The target was a DUF4232 domain-containing protein from an uncultured Jatrophihabitans species, possibly represented by just one domain. Its site was a face of beta strands and adjoining loops, with nonpolar side chains lying among charged ones. All structures and binding outcomes here were computed, not measured.

Target sequence: MSSAAPRSTCTNVTVRVIRGSAAQGIEFAALQFSNAGKKACELYGYPMATLRLQGKQIGTPAQPATTATSAMKLAPGGTAESRLVDYVSCQAPLSDSVRVVVPGSTIHTVRPAQLRACVLRVGKLGQPE

Starting binder, an 88-residue minibinder: DSFLVFFNFDEFFYDFIYGLDDDGYSREDRRTIRRWRRQMRRFYRKNRRRYRRLYRAAGNSPAARRAVYQKMLKAFARFLLDGDEDVL

The two are predicted to dock like this:
Amino acid sequence: MSSAAPRSTCTNVTVRVIRGSAAQGIEFAALQFSNAGKKACELYGYPMATLRLQGKQIGTPAQPATTATSAMKLAPGGTAESRLVDYVSCQAPLSDSVRVVVPGSTIHTVRPAQLRACVLRVGKLGQPE
Amino acid sequence: DSFLVFFNFDEFFYDFIYGLDDDGYSREDRRTIRRWRRQMRRFYRKNRRRYRRLYRAAGNSPAARRAVYQKMLKAFARFLLDGDEDVL
């Protein structure tokens, strides 16, 4: 499956990282992308998510969990959700934040997140509901 | 590996599910957390008999119980990543 070029039409996107939970061997958070613009728009692709600690990248960017196409239309105020899951089997440090790039876009932000970059995967966009 | 011999499947999921209800969340974030809690409770209820049976079959062997634990973690991680696709 080919990845999408930066062809998302959403230009005003709010990114939230919602702290999930952790137990031995698994850690979880969600990424939410909200259309803060006044017109409907589309997101194409998977988010890019890279863990950071004290301002430095740790590990490699999260890899898509599947090869499925990820795309979603958002009405004004609409929200898409993608999930970050790490199955920890290594001694990677715990992050203090994550840099998130909006799918198919150059829009990015850094938000608090405590995850390890051992086997970090990112899911396709879906309805949060 | 003696701690894994005493692993409690139900207690693990209770701690994981209710660990999501942490401070500082907005009204919208709390709605999201409640949705996740419902989805995780569903995964737990659908799978608890299977994993309890597997743990019983593993007996008191730490290696066998660790294998069941890791199998459960992989299934749960897949569920967390794909949860929207598998709505009932």
């Amino acid at each position: 499956m080919s990845s999408a070029a930066p062809r998302s039409t959403c230009t005003n996107v709010t990114v939230r990282v919602i702290r999930g939970s952790a137990a031995q061997g698994i850690e979880f958070a969600a990424l939410q992308f909200s259309n803060a613009g006044k017109k409907a728009c589309e997101l194409y692709g998977y988010p890019m998510a890279t863990l950071r600690l004290q301002g430095k990248q740790i590990g490699t960017p999260a890899q898509p969990a599947t090869t499925a196409t990820s795309a979603m239309k958002l009405a004004p105020g609409g929200t898409a959700e993608s999930r970050l899951v790490d199955y920890v089997s290594c001694q990677a440090p715990l992050s203090d934040s994550v840099r998130v790039v909006v799918p198919g876009s150059t829009i990015h932000t850094v938000r608090p997140a405590q995850l390890r970059a051992c086997v970090l995967r990112v899911g396709k966009l879906g309805q949060p509901e | 590996d003696s701690f894994l011999v005493f692993f409690n499947f139900d207690e693990f999921f209770y701690d994981f599910i209710y660990g999501l209800d942490d401070d500082g969340y907005s009204r919208e974030d709390r709605r999201t957390i409640r949705r996740w809690r419902r989805q995780m409770r569903r995964f737990y209820r659908k799978n608890r008999r299977r994993y309890r049976r597997l743990y019983r079959a593993a007996g008191n062997s730490p290696a066998a119980r660790r294998a069941v634990y890791q199998k459960m973690l992989k299934a749960f991680a897949r569920f967390l990543l794909d949860g929207d696709e598998d709505v009932l």

The binder's first helix lay along target Ser21 to Ala23. Its second crossed target Ile18 and Phe28 and reached Arg16, Glu81 and Arg83, while its third covered target Ile26, Val85 and Tyr87. Each mutant was made from, and compared with, the best design so far, called the template.

The first mutant combined phenylalanine 12 to isoleucine, glycine 19 to tyrosine and leucine 73 to tyrosine, and was predicted to bind far worse. Binder Phe12 had rested on target Ala23, Gly19 had grazed Ser21, and Leu73 had covered Gly25 and Ile26. The new tyrosines may have crowded the interface, but no reliable pose emerged and no single edit could be blamed.

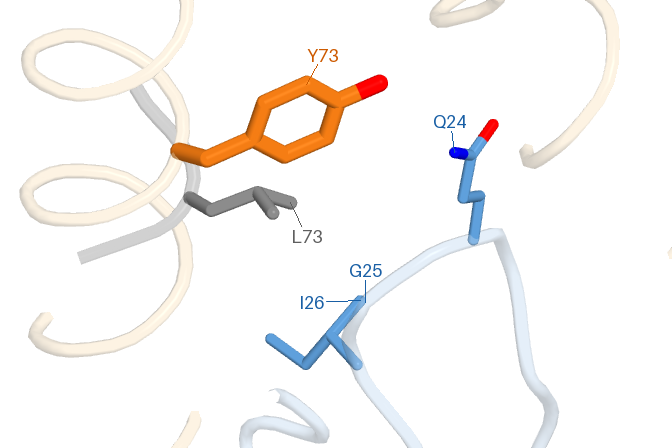
Leucine 73 to tyrosine, overlaid on the template's pose near target Gln24, Gly25 and Ile26, with the old side chain gray, the new orange and target residues blue. These views use one predicted model apiece and draw its polar contacts as dashes; a bond that most other predictions lack is treated as absent in the text.

The next mutant carried phenylalanine 16 to methionine and glutamine 39 to glutamate; predicted binding was enhanced. Binder Met16 kept the backbone hydrogen bond to target Ser21 and the packing on Ser21, Ala22, Ala23, Ile26 and Phe28. In helix 2, Glu39 turned a hydrogen bond with target Arg83 into a salt bridge. That charge pairing was a plausible source of the gain, though neither edit was tested alone. This mutant became the template.

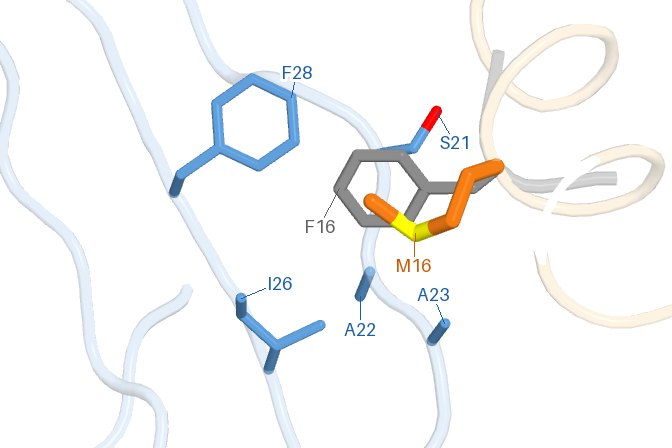
Phenylalanine 16 to methionine beside target Ser21, Ala22, Ala23, Ile26 and Phe28.

In the leucine 73 to lysine mutant, modelled recognition of the target was poorer than in the template. The lysine still lay on target Ile26 and hydrogen-bonded to the Gln24 backbone, but left Gly25. Binder Met16 also lost its bond to target Ser21 and its packing on Ala23. A charged side chain probably suited this nonpolar spot less well than leucine.

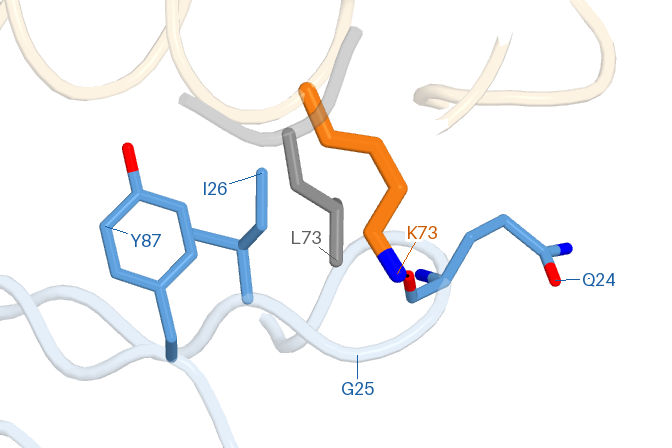
Leucine 73 to lysine near target Gln24, Gly25, Ile26 and Tyr87.

With aspartate 82 to serine in place, the binder was predicted to roughly match the template. Asp82, in helix 3, had only brushed target Thr66, and serine made no lasting contact. The charge seemed to matter little at this edge, and the template was kept.

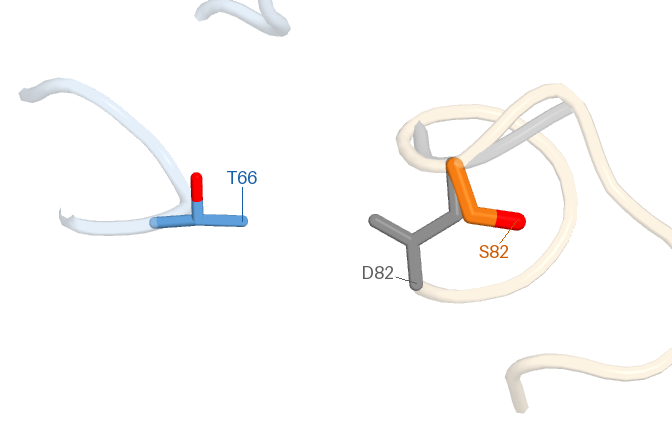
Aspartate 82 to serine near target Thr66.

Phenylalanine 12 to leucine tended to leave predicted binding alone. The smaller side chain lost touch with target Ala23, and binder Met16 slipped off target Ser21 and Phe28. These losses had no evident cost, suggesting that the ring was not essential, but the edit was not carried forward.

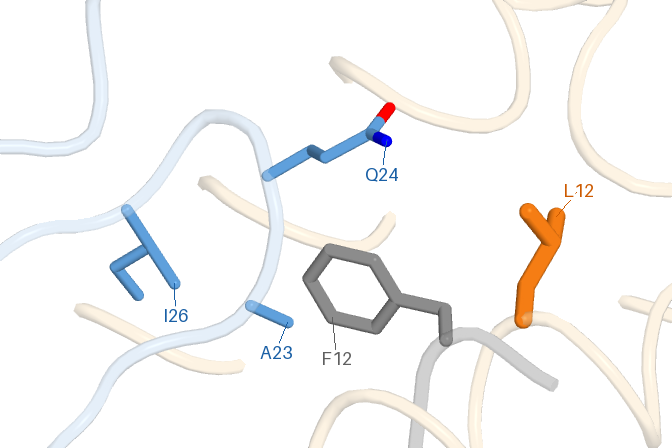
Phenylalanine 12 to leucine near target Ala23, Gln24 and Ile26.

Another mutant paired glutamate 39 to aspartate with leucine 81 to alanine; computed binding was greatly diminished, with no dependable pose. Binder Leu81, in helix 3, had nestled among target Ala65, Val85, Arg121 and Val122. Alanine would fill little of that space, and the shorter aspartate might struggle to reach target Arg83. Either could have contributed.

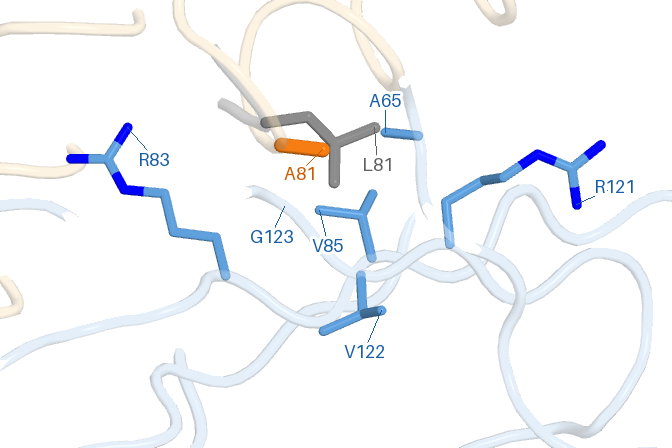
Leucine 81 to alanine among target Ala65, Val85, Arg121 and Val122.

In the mutant with phenylalanine 3 to glutamine and tryptophan 36 to isoleucine, predicted recognition was far poorer than in the template. Binder Phe3 had leaned on target Gln24, while Trp36 had spread over Ile18, Gly20, Phe28 and Ala30. Isoleucine could hardly cover the same broad, nonpolar surface, but the edits came together and the binder could not be placed with confidence.

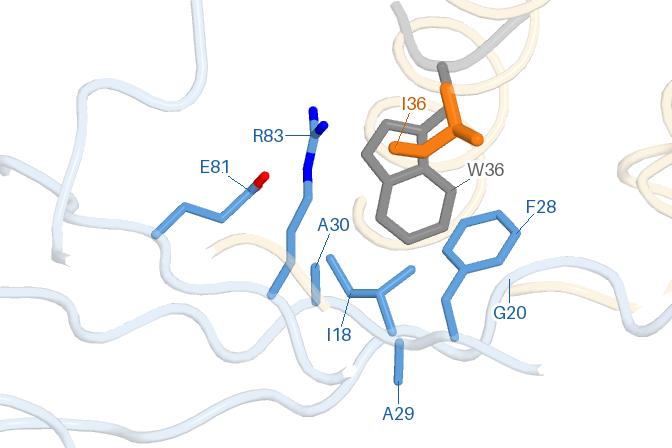
Tryptophan 36 to isoleucine, overlaid on the template's pose near target Ile18, Gly20, Phe28 and Ala30.

With glutamate 28 to tyrosine and leucine 81 to histidine in place, the binder was expected to fall far short of the template. Tyrosine could not reproduce the salt bridge from binder Glu28 to target Arg16, and histidine would bring a polar ring to the target's valines. Without a trustworthy pose, both explanations remained conjecture.

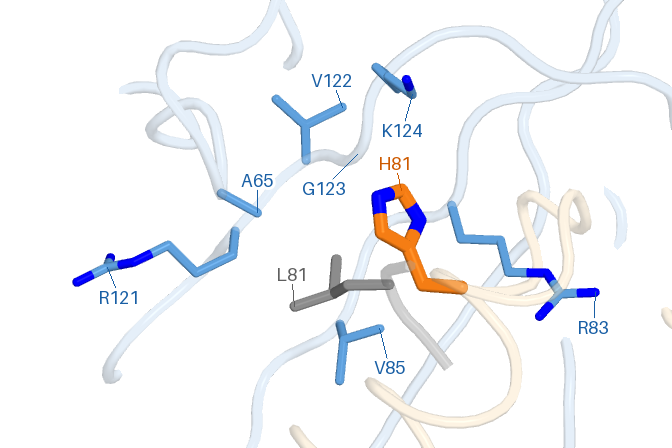
Leucine 81 to histidine, overlaid on the template's pose near target Ala65, Val85, Arg121 and Val122.

Phenylalanine 3 to arginine together with alanine 77 to proline worsened predicted binding sharply and left the pose unresolved. Binder Phe3 had touched target Gln24, and Ala77 had sat against Tyr87. Proline lacks the backbone hydrogen that a helix needs, so it may have distorted helix 3, although the arginine's share was unknown.

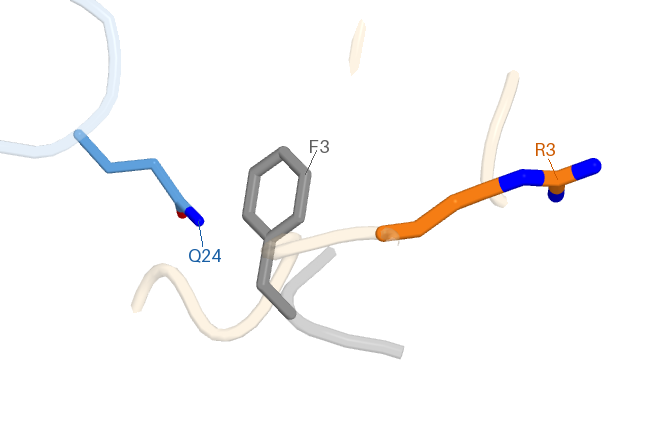
Phenylalanine 3 to arginine, overlaid on the template's pose near target Gln24.

A further mutant joined phenylalanine 3 to leucine with leucine 81 to arginine; modelled binding was much diminished. No credible pose was found. The first edit kept a nonpolar side chain by target Gln24, whereas the second would put a positive charge by target Val85 and Arg121. The latter looked the harsher change, but was not isolated.

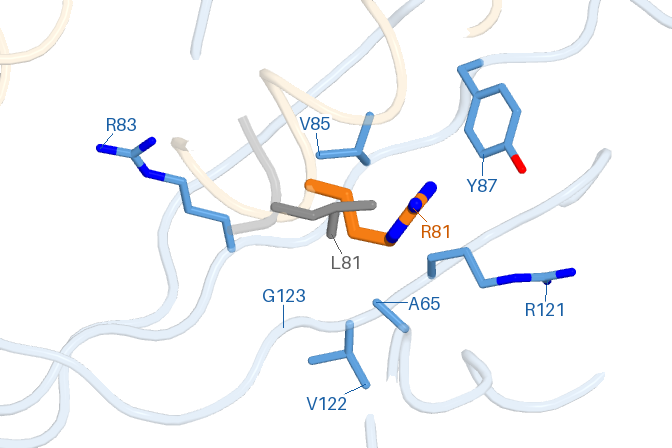
Leucine 81 to arginine, overlaid on the template's pose near target Ala65, Val85, Arg121 and Val122.

In the leucine 81 to tyrosine mutant, computed recognition was poorer than in the template. The ring retained target Ala65, Val85 and Arg121, but exchanged Val122 for Gly123. This single edit suggested that the hollow fitted a branched aliphatic side chain better than a longer, flat one.

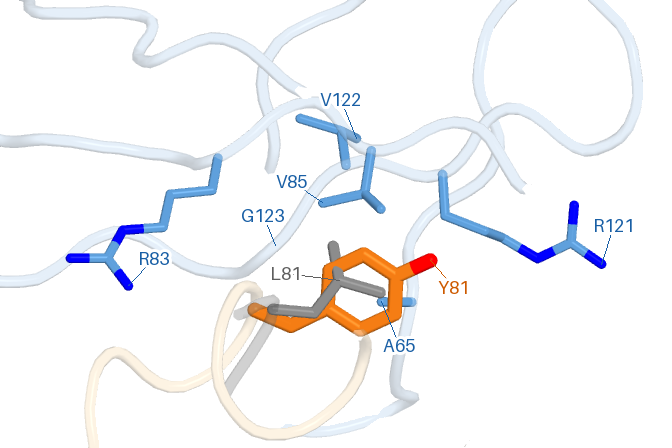
Leucine 81 to tyrosine among target Ala65, Val85, Arg121, Val122 and Gly123.

With arginine 35 to leucine and leucine 81 to alanine in place, the binder was predicted to underperform the template by a wide margin, and its pose was uncertain. Binder Arg35, though close to the like-charged target Arg83, had formed a salt bridge with Glu81, hydrogen-bonded to the Pro128 backbone and lain against Pro128 and Glu129. Leucine could make neither polar link, and alanine again would leave the hollow by target Val85 underfilled.

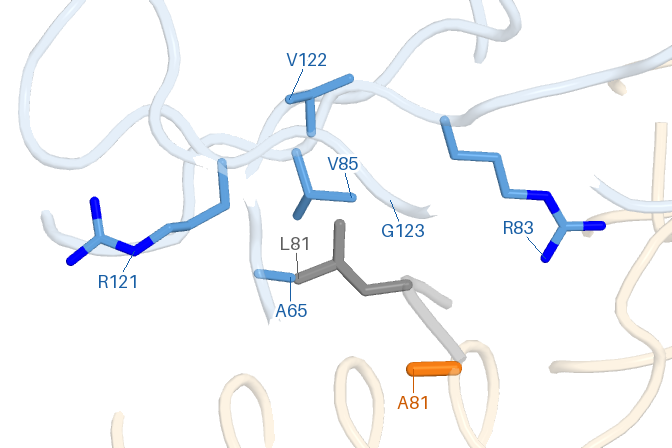
Leucine 81 to alanine, overlaid on the template's pose near target Ala65, Val85, Arg121 and Val122.

Aspartate 15 to arginine, glycine 24 to aspartate and arginine 50 to lysine together improved predicted binding. Binder Arg15 skimmed target Ser21 and Ala22, where the aspartate had skimmed only Ser21. Loop residue Asp24 came just within reach of target Arg19, perhaps adding some attraction. Position 50 had no steady contact either way, and binder Met40 lost target Phe28. These contacts did not clearly explain the gain. The mutant became the template.

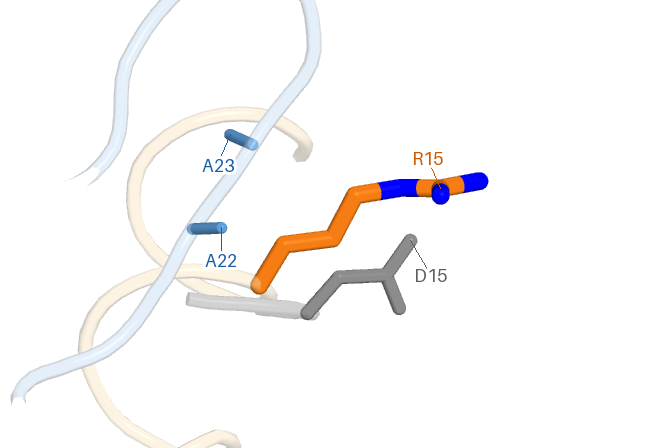
Aspartate 15 to arginine near target Ala22 and Ala23.

The following mutant carried phenylalanine 7 to tyrosine; predicted binding was enhanced. Neither side chain, in helix 1, made steady contact with the target. Binder Met40 regained target Phe28, while Phe76 lost Ile26, so any effect was presumably indirect. The edit was carried into the template.

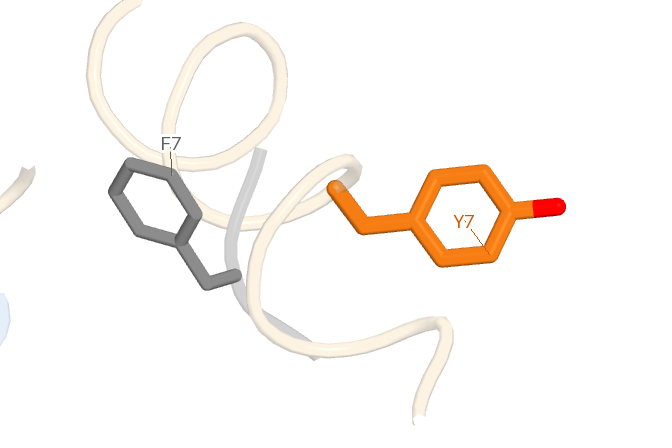
Phenylalanine 7 to tyrosine, the old binder overlaid on the new pose, with no target residue close enough to draw.

In the mutant with glutamate 11 to glycine and glycine 19 to glutamine, modelled recognition was far poorer than in the template. Neither new residue held a target contact, although Gly19 had grazed target Ser21. Binder Phe12 lost target Ile26, Leu20 lost Gly20, and Tyr25 lost a hydrogen bond to Arg19. Glycine at position 11 may have loosened helix 1, or a side chain at 19 may have disturbed the following loop.

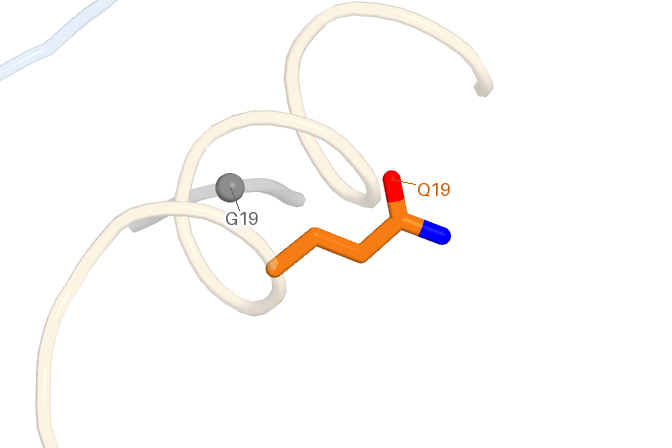
Glycine 19 to glutamine, the old binder overlaid on the new pose, with no target residue close enough to draw.

With leucine 73 to lysine in place on this newer template, the binder was predicted to underperform it. Lysine kept target Gly25 and Ile26 and traded packing on Tyr87 for a bond to its backbone. New contacts appeared elsewhere, but binder Met16 lost packing on target Ser21, and Tyr25 loosened from Arg19. As before, a new hydrogen bond apparently did not make up for losing leucine.

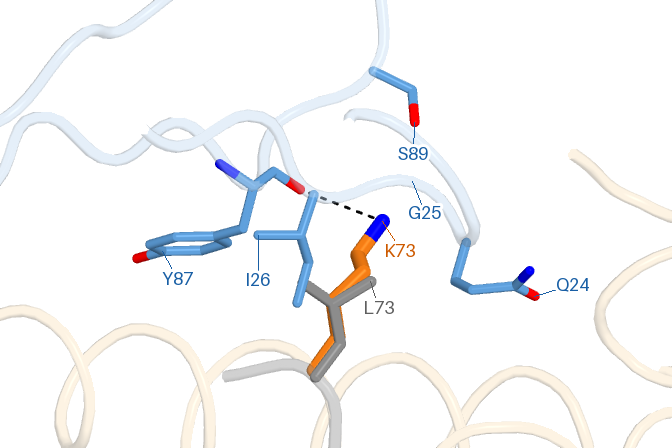
Leucine 73 to lysine near target Gly25, Ile26 and Tyr87.

Threonine 32 to valine with leucine 81 to tyrosine greatly worsened predicted binding and gave no convincing pose. Binder Thr32 had packed on target Ile18 and hydrogen-bonded to Gln32; valine has a similar shape but no hydroxyl. Tyrosine 81 alone had been unfavorable on an earlier template, so losing that bond may have compounded a poor fit.

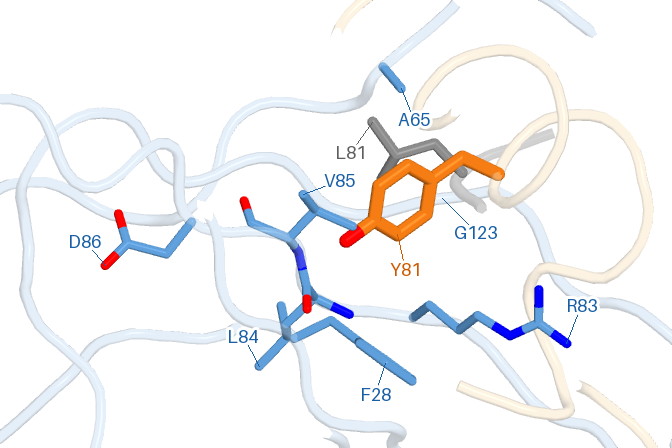
Leucine 81 to tyrosine, overlaid on the template's pose near target Ala65, Arg83, Val85 and Gly123.

One mutant combined leucine 20 to isoleucine, glutamate 39 to aspartate and leucine 81 to arginine; expected binding was severely diminished. The edits altered the binder's packing on target Gly20 and Ser21, shortened the partner of Arg83 and put a charge by Val85. With no reliable pose, their effects could not be separated.

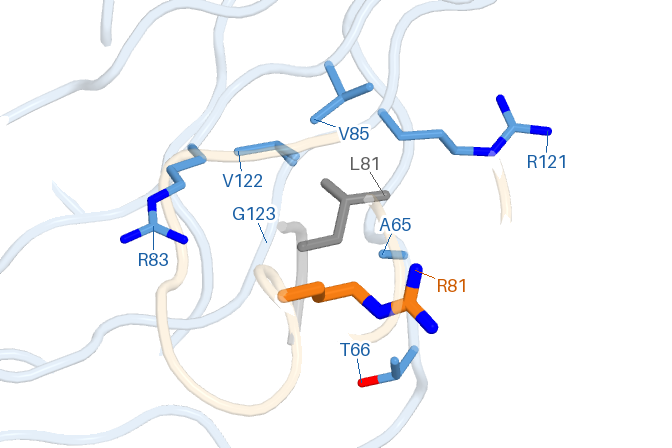
Leucine 81 to arginine, overlaid on the template's pose near target Ala65, Val85, Arg121 and Val122.

The best design overall carried Tyr7, Arg15, Met16, Asp24, Glu39 and Lys50. It was predicted to bind far better than the start, with a confidently modelled interface.

Final sequence: DSFLVFYNFDEFFYRMIYGLDDDDYSREDRRTIRRWRREMRRFYRKNRRKYRRLYRAAGNSPAARRAVYQKMLKAFARFLLDGDEDVL

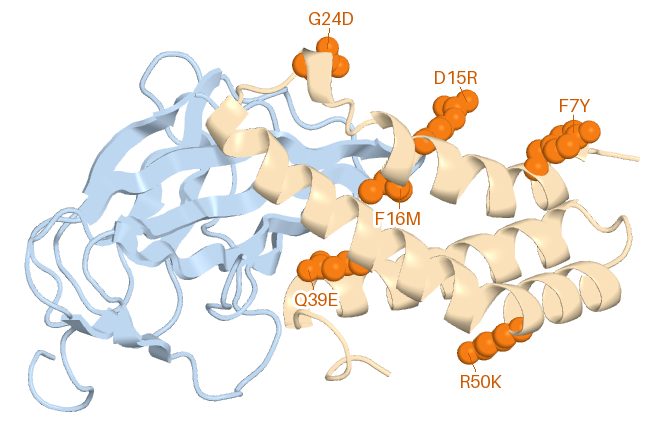
The final complex, target pale blue and binder pale orange, with side chains that differ from the start as orange spheres.

The predictions favored a binder with nonpolar packing bordered by complementary charges. Leu81 suited the hollow at target Ala65, Val85 and Val122, and Leu73 suited Gly25, Ile26 and Tyr87. Binder Trp36 covered target Ile18, Phe28 and Ala30, with Met16, Met40 and Leu80 also on Phe28. Around them, binder Glu28 and Asp29 paired with target Arg16, Arg35 with Glu81, and Glu39 with Arg83, while Thr32 and Tyr25 hydrogen-bonded to target Gln32 and Arg19. Most of these positions were never tested alone.

The clearest edits to avoid in the binder were lysine at 73 and tyrosine at 81, and every mutant that replaced Leu81 was predicted to bind worse. Shrinking Trp36 or Glu39, replacing Gly19 and putting proline in helix 3 were disfavored only in combinations. Leucine at 12 and serine at 82 were tolerated, and the predictions also favored Tyr7, away from the interface.